The target is a bacterial PAS domain-containing protein: MSIVSRAIPAKYNGIERRGLMDALDASQSLVWFDGAGVIVDANANALRLFSYGDGDILRQDYFALCGSNSKRILADKREWARISAGDMCHTERSYTAQDGREVWSSVNFAALKNDDGSTRRVLAMFNDMGRFAWKPNDVRWGGY

The starting binder was a nanobody (VHH), numbered sequentially rather than by an antibody scheme: EVQLVESGGGLVQAGGSLRLSCVASGITFDGNYLAWYRQPPGNERDWVATIFEGSKNYADSVKGRFTVSRDNAKNTLYLQMNSLEPEDTATYYCWDSDHKIWGQGTLVTVSS

Structure prediction before any mutation:
Amino acid sequence: MSIVSRAIPAKYNGIERRGLMDALDASQSLVWFDGAGVIVDANANALRLFSYGDGDILRQDYFALCGSNSKRILADKREWARISAGDMCHTERSYTAQDGREVWSSVNFAALKNDDGSTRRVLAMFNDMGRFAWKPNDVRWGGY
Amino acid sequence: EVQLVESGGGLVQAGGSLRLSCVASGITFDGNYLAWYRQPPGNERDWVATIFEGSKNYADSVKGRFTVSRDNAKNTLYLQMNSLEPEDTATYYCWDSDHKIWGQGTLVTVSS
């Protein structure tokens, strides 16, 4: 059995792959999680979105971004269990920046696969909805 | 004083099985978000499995071969590892997300 390299899908050559990654990095707030929800990487946009310094966001977890307290932690754990299982790939909710600021985001979650098809990471793509993301259905996801 | 202590590691031949245990003291595992990680020699620590309430999730590389379970009465987290491969060689760590603590690890070596 050959060792499958961690190559990016074969559709794109190296120049095209770098261009795609540069475009995503420039346009999206990206956070990479392991299966337990620990943050393993984040791009500059995500650092700005959540008000984290460069190394401060590493080793934080999804629950830190949720701003989980004793009242919310159980719901946030259940949410991550669904995301990690692939049962949930999208959510719209508030998150909490390091400075306590409320961050409303539309978030997509995607499994990143190794060449052998195994899941390596969960990528979250945060789209900051800002004040434009008025909460039209405050009861939508547990309404506040 | 909170501690997690892993045990059950050792040397095993490919195709063999091991059962790892992680015993907590100073805390209870009541409802905790618990995980197993592993660190292969010369590599970074990598997620293996998570258990929370009735939900169990696995890295794809171990699905069907590894089973995570817990016994709250014994304050113990388990990892049953079957059909072991040389690539499973690593130090295995217990993680309690609620308390943000790691165990000291137990070494598993799988020989060809």
């Amino acid at each position: 059995m050959s060792i499958v390299s961690r190559a990016i899908p074969a559709k794109y050559n190296g120049i095209e792959r770098r261009g795609l990654m540069d475009a995503l990095d420039a346009s999206q707030s990206l956070v990479w999680f392991d299966g337990a929800g620990v943050i393993v990487d984040a791009n500059a946009n995500a650092l700005r979105l959540f008000s984290y310094g460069d190394g401060d966001i590493l080793r934080q977890d999804y629950f830190a971004l949720c701003g989980s307290n004793s009242k919310r932690i159980l719901a946030d754990k259940r949410e991550w269990a669904r995301i990690s299982a692939g049962d949930m790939c999208h959510t719209e909710r508030s998150y909490t920046a390091q400075d306590g600021r409320e961050v409303w985001s539309s978030v997509n979650f995607a499994a990143l696969k190794n060449d052998d098809g195994s899941t390596r990471r969960v990528l979250a793509m945060f789209n900051d909805m800002g004040r434009f993301a008025w909460k039209p259905n405050d009861v939508r996801w547990g309404g506040y | 004083e909170v501690q997690l202590v892993e045990s059950g590691g050792g040397l095993v031949q490919a195709g063999g099985s091991l059962r790892l245990s992680c015993v907590a003291s100073g805390i209870t595992f009541d409802g905790n978000y618990l995980a197993w990680y592993r660190q292969p020699p010369g590599n970074e620590r990598d997620w293996v499995a998570t258990i929370f309430e009735g939900s169990k999730n696995y890295a794809d590389s171990v699905k069907g071969r590894f089973t995570v379970s817990r016994d709250n009465a014994k304050n113990t987290l388990y990892l049953q590892m079957n059909s072991l491969e040389p690539e499973d060689t690593a130090t295995y760590y217990c993680w309690d997300s609620d308390h943000k603590i790691w165990g000291q690890g137990t070494l598993v070596t799988v020989s060809s």

All structures and binding changes below come from computational predictions of each variant's interface, not from measurements.

## Variant 1: N57Y

Asn57, in the binder's CDR2 loop, rested against target Ala85. Checked in silico, N57Y looked like a major downgrade. The nanobody could no longer be placed reliably, perhaps because a ring is too bulky beside this target helix.

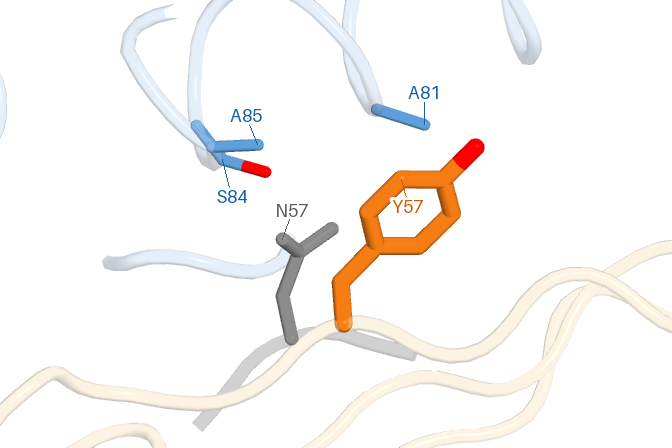
N57Y, with the old side chain gray, the new one orange, and target Ala81, Ser84 and Ala85 blue. Dashes in these pictures mark polar contacts in a single prediction; only those that persist from model to model count as bonds in the text.

## Variant 2: K100E

Lys100 in CDR3 formed a salt bridge with target Asp61. In predicted binding, K100E fell far short of the template, meaning the best design so far, here the starting sequence. No dependable pose emerged. Reversing the charge probably turned attraction into repulsion.

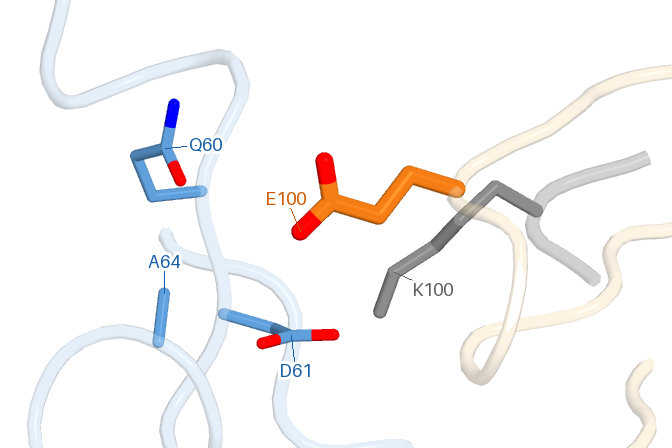
K100E with target Gln60, Asp61 and Ala64.

## Variant 3: N57F

N57F put phenylalanine in place of the asparagine touching target Ala85. Modelled binding seemed far weaker than the template's, and the pose was uncertain. Since phenylalanine lacks tyrosine's hydroxyl, their shared ring was the likelier problem.

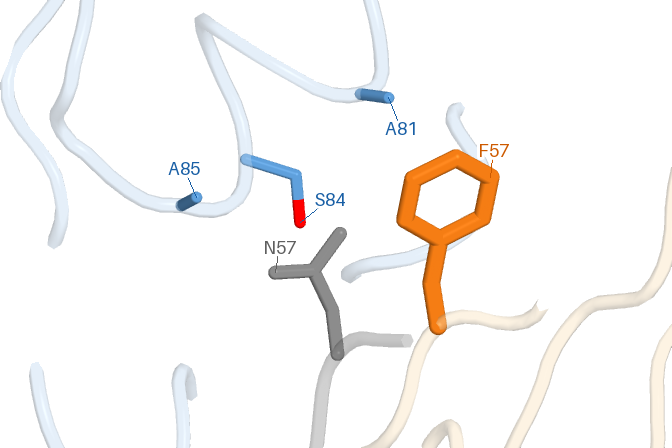
N57F with target Ala81, Ser84 and Ala85.

## Variant 4: Y33N

Tyr33 in CDR1 lay against target Ala36, Phe63, Lys77 and Trp80. Introducing Y33N was predicted to lower binding sharply. The complex had no trustworthy arrangement, plausibly because a small polar amide covers this largely hydrophobic patch poorly.

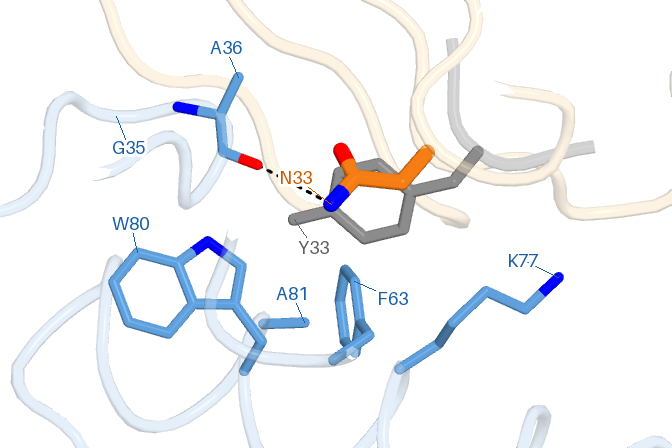
Y33N with target Ala36, Phe63, Lys77 and Trp80.

## Variant 5: K100N

K100N replaced the binder lysine paired with target Asp61 by a neutral residue. Predicted binding suffered. Asn100 only grazed target Arg59, while binder Asn57 lost target Ala85 and binder Asp60 lost its salt bridge to target Lys113. Removing the charge cost less than reversing it, consistent with Asp61 favoring a positive partner.

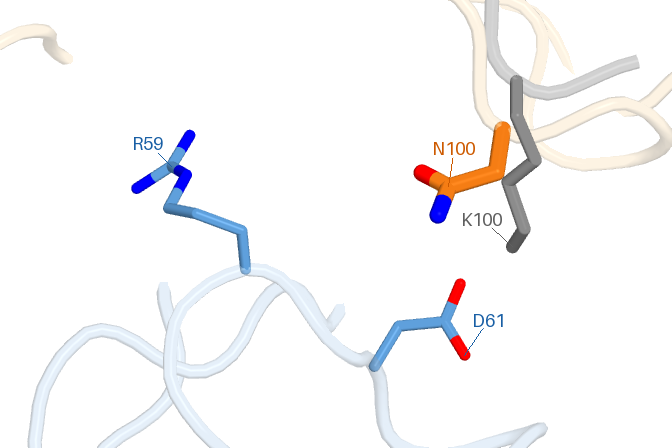
K100N with target Arg59 and Asp61.

## Variant 6: F52E

Phe52 in CDR2 packed against Leu74, Lys77 and Arg78 on a target helix. Computationally, F52E looked like a severe setback, leaving no reliable pose. Two basic neighbors might seem to invite glutamate, but lysine and arginine also have long hydrocarbon stems, which together with Leu74 probably call for a nonpolar partner.

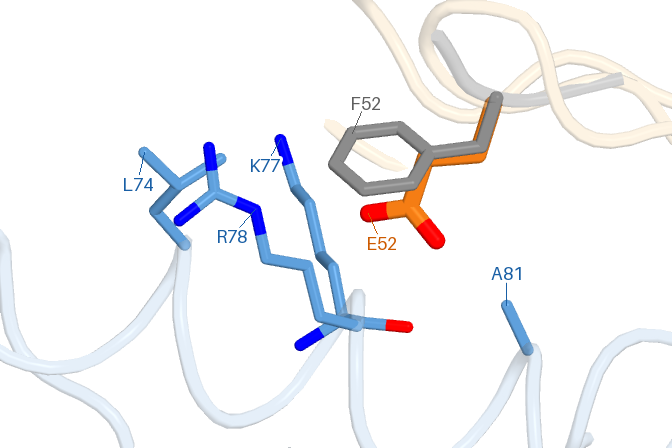
F52E laid onto the template's pose, with target Leu74, Lys77, Arg78 and Ala81.

## Variant 7: D98Y

Asp98 in CDR3 made a salt bridge with target Lys77. The D98Y variant's computed binding badly underperformed the template's. Its placement was uncertain, and losing the charge pair, adding bulk, or both could have been responsible.

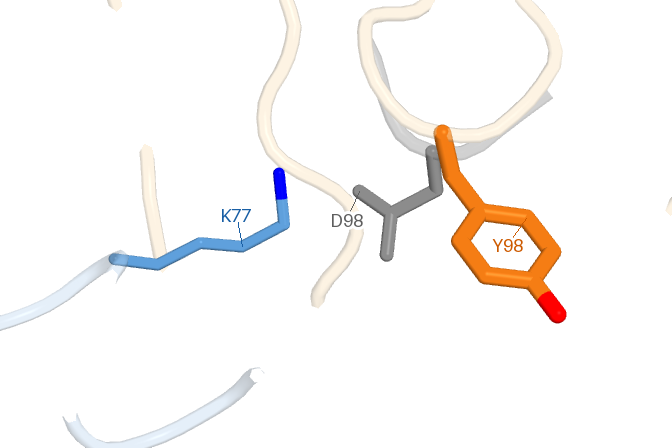
D98Y with target Lys77.

## Variant 8: F52W

F52W enlarged the binder ring lying on target Leu74, Lys77 and Arg78. Predicted binding strength was lower than the template's. Trp52 kept those partners, but neighboring binder Glu53 lost its salt bridge to Arg78, suggesting that the larger ring disturbed the local fit.

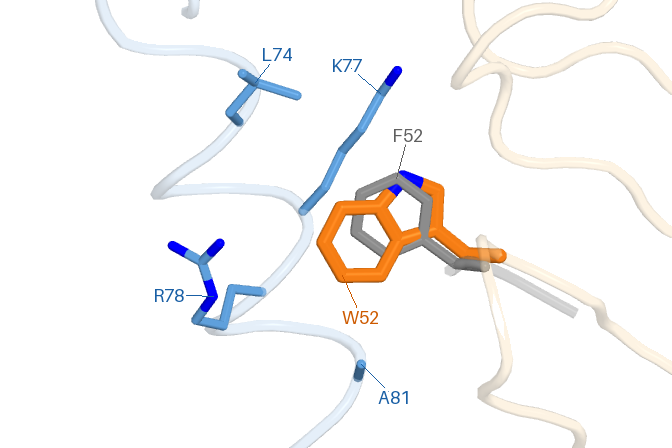
F52W with target Leu74, Lys77, Arg78 and Ala81.

## Variant 9: D98L

D98L exchanged the aspartate paired with target Lys77 for a nonpolar residue of similar shape. The substitution was predicted to reduce binding greatly, and no convincing pose remained. As leucine is smaller than tyrosine, the missing charge now seemed a better explanation than bulk.

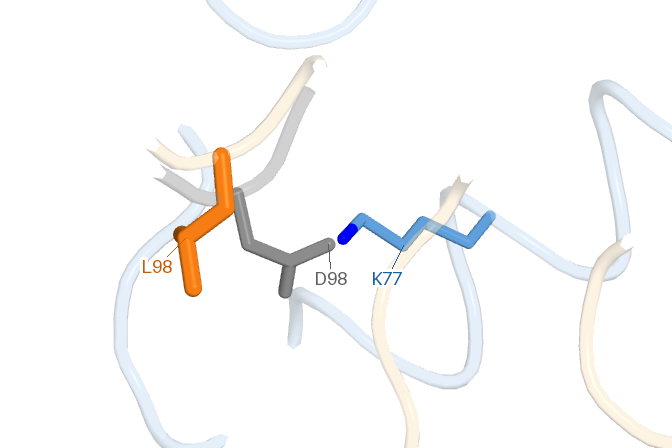
D98L with target Lys77.

## Variant 10: E53Y

Glu53 in CDR2 formed a salt bridge with target Arg78. With E53Y, modelled binding suffered heavily. Without a reliable pose, the effect of losing the charge could not be separated from that of adding a large ring.

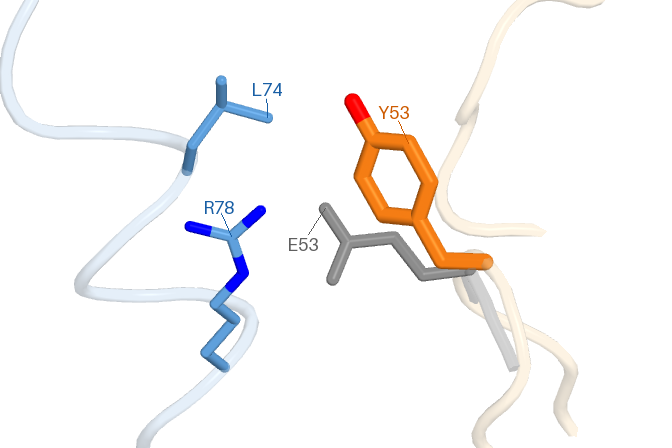
E53Y with target Leu74 and Arg78.

## Variant 11: Y33T

Y33T shortened the binder side chain covering target Ala36, Phe63, Lys77 and Trp80. In silico, it looked like a downgrade. Thr33 merely brushed Lys77, and binder Trp47 lost contact with Ala36. Threonine was probably too short and polar to fill the patch.

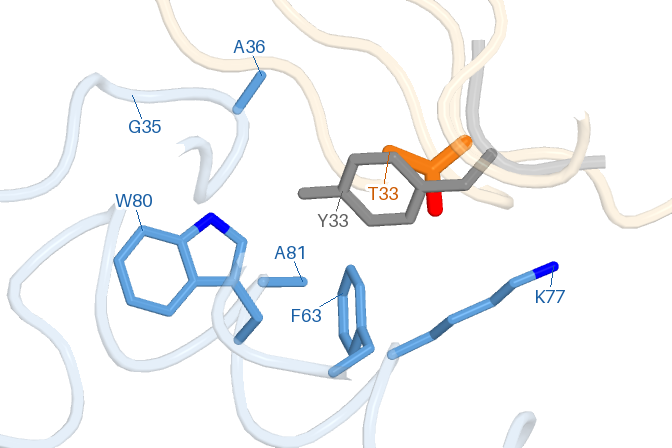
Y33T with target Ala36, Phe63, Lys77 and Trp80.

## Variant 12: G31A

Gly31 in CDR1 made only glancing contact with target Lys77. The G31A variant outperformed the template in predicted binding and replaced it. Ala31 hydrogen-bonded to Lys77 through its backbone. Because alanine is less flexible than glycine, it may have steadied the loop in a shape suited to that bond.

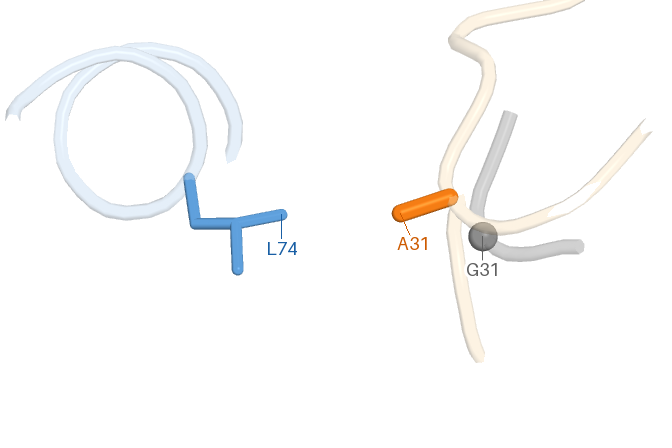
G31A with target Leu74.

## Variant 13: Y33L

On the G31A template, Y33L replaced the tyrosine touching target Ala36, Phe63, Lys77 and Trp80. Computed binding seemed stronger, and the substitution was carried forward.

Leu33 kept only Phe63 and Lys77. Elsewhere, binder Thr50 gained a hydrogen bond to the backbone of target Gly35 and binder Trp95 met target Val38, while binder Ser97 lost a hydrogen bond to target Asp61. Leucine likely supplied the hydrophobic reach that asparagine and threonine lacked, while letting the surfaces settle together better than tyrosine did.

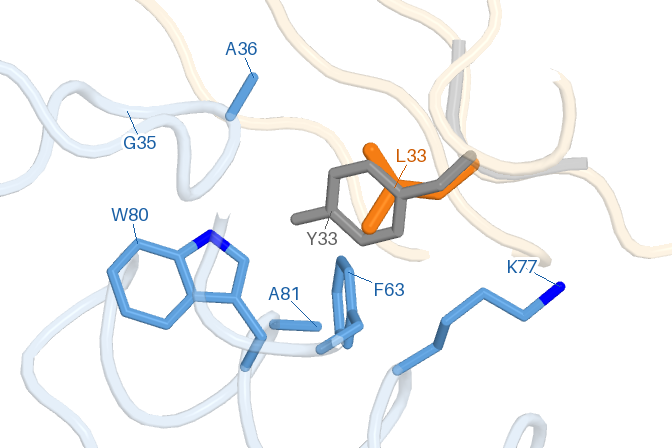
Y33L with target Ala36, Phe63, Lys77 and Trp80.

## Variant 14: A35G

Ala35 in CDR1 lightly touched target Ala36. Introducing A35G was predicted to lower binding, so alanine stayed. The new glycine had no stable target contact. Binder Trp47 gained target Arg120, and binder Thr50 lost its bond to target Gly35. These shifts did not clearly explain the result, though the methyl group may have supported the nanobody's own structure.

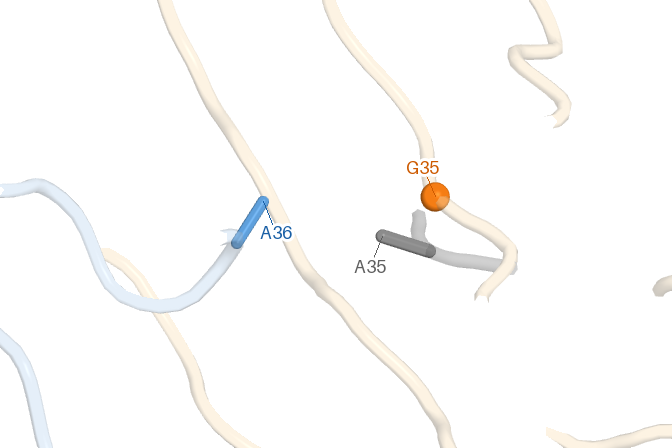
A35G with target Ala36.

## Variant 15: A59V

Ala59 in CDR2 had no consistent contact with the target. With A59V, predicted binding improved, and this variant became the template.

Val59 reached Ser118 and Thr119 in a target loop. Binder Asp46 gained a salt bridge to target Arg121, and binder Trp47 and Asn57 picked up target Arg120 and Ala85, respectively, although binder Thr50 lost its bond to target Gly35. Valine's extra bulk probably filled a gap beside the loop.

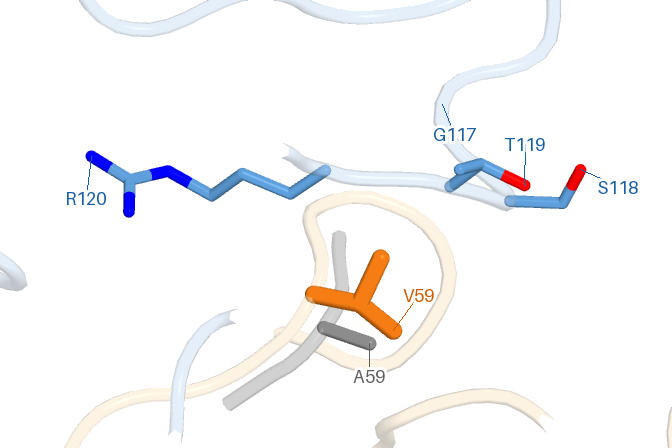
A59V with target Gly117, Ser118, Thr119 and Arg120.

## Variant 16: F52L

F52L removed the binder ring resting on target Leu74, Lys77 and Arg78. Checked computationally, it looked like a wash, and the template kept Phe52. Leu52 lost Leu74 but held Lys77 and Arg78, suggesting that moderate nonpolar bulk mattered more than aromaticity.

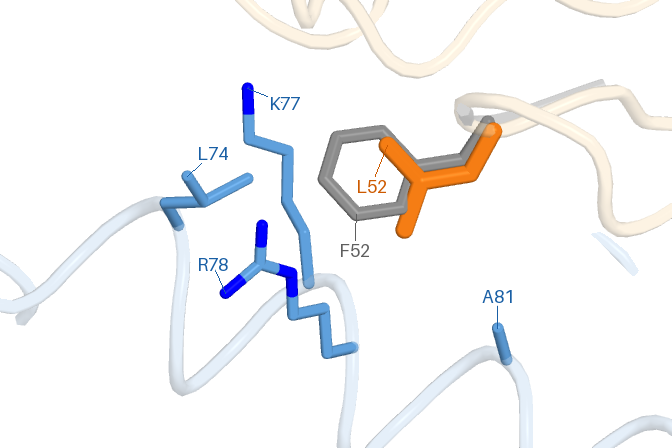
F52L with target Leu74, Lys77, Arg78 and Ala81.

## Variant 17: E53Q

Binder Glu53 both lay against target Arg78 and formed a salt bridge with it. The E53Q variant's predicted binding roughly paralleled the template's, so glutamate stayed. Gln53 scarcely reached Arg78. The bridge thus seemed dispensable in this template, hinting that tyrosine's bulk had caused the earlier loss.

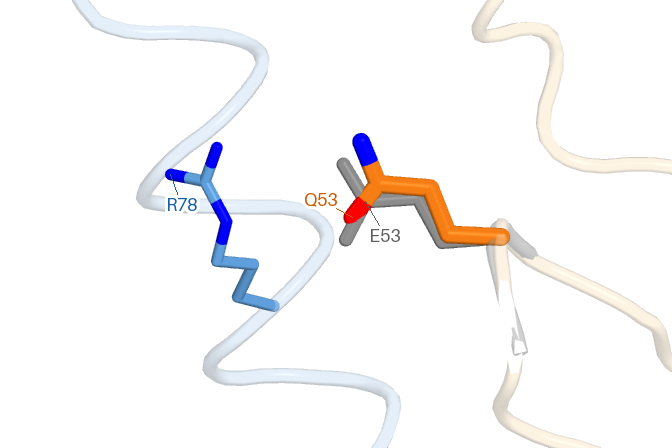
E53Q with target Arg78.

## The resulting design

The best design carried G31A, Y33L and A59V, with a confidently modelled interface and far better predicted binding than the start: EVQLVESGGGLVQAGGSLRLSCVASGITFDANLLAWYRQPPGNERDWVATIFEGSKNYVDSVKGRFTVSRDNAKNTLYLQMNSLEPEDTATYYCWDSDHKIWGQGTLVTVSS

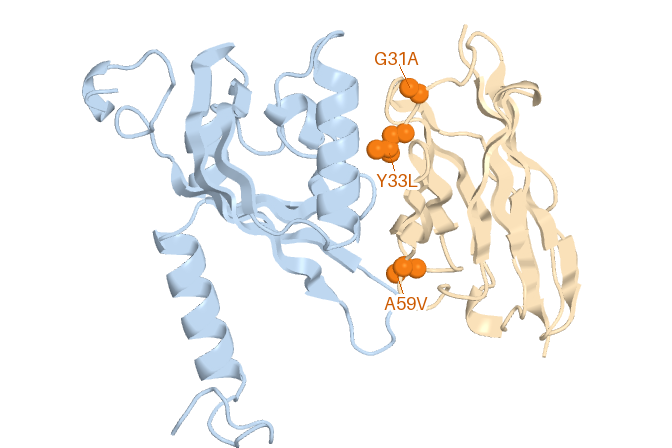
The final complex, with the target pale blue, the binder pale orange and the substituted side chains as orange spheres.

## What this target wants

Along the target helix bearing Lys77, the predictions favored medium-sized nonpolar side chains: leucine at binder position 33 and phenylalanine or leucine at 52. They also favored alanine over glycine at 31 and 35, and valine at 59 against the target's Ser118 loop.

Two charge pairs appeared important, binder Asp98 with target Lys77 and binder Lys100 with target Asp61, whereas binder position 53 accepted glutamate or glutamine. The framework also carried part of the modelled interface, though it was never varied. Its Tyr37 and Trp47 covered target Asp34 and Ala36, and its Asp46, Asp60 and Ser61 engaged target Arg121, Lys113 and Gly117, respectively.

On the binder, the predictions argued against aromatic rings at 53 and 57, small polar residues at 33, glutamate or tryptophan at 52, and giving up the charge at 98 or 100.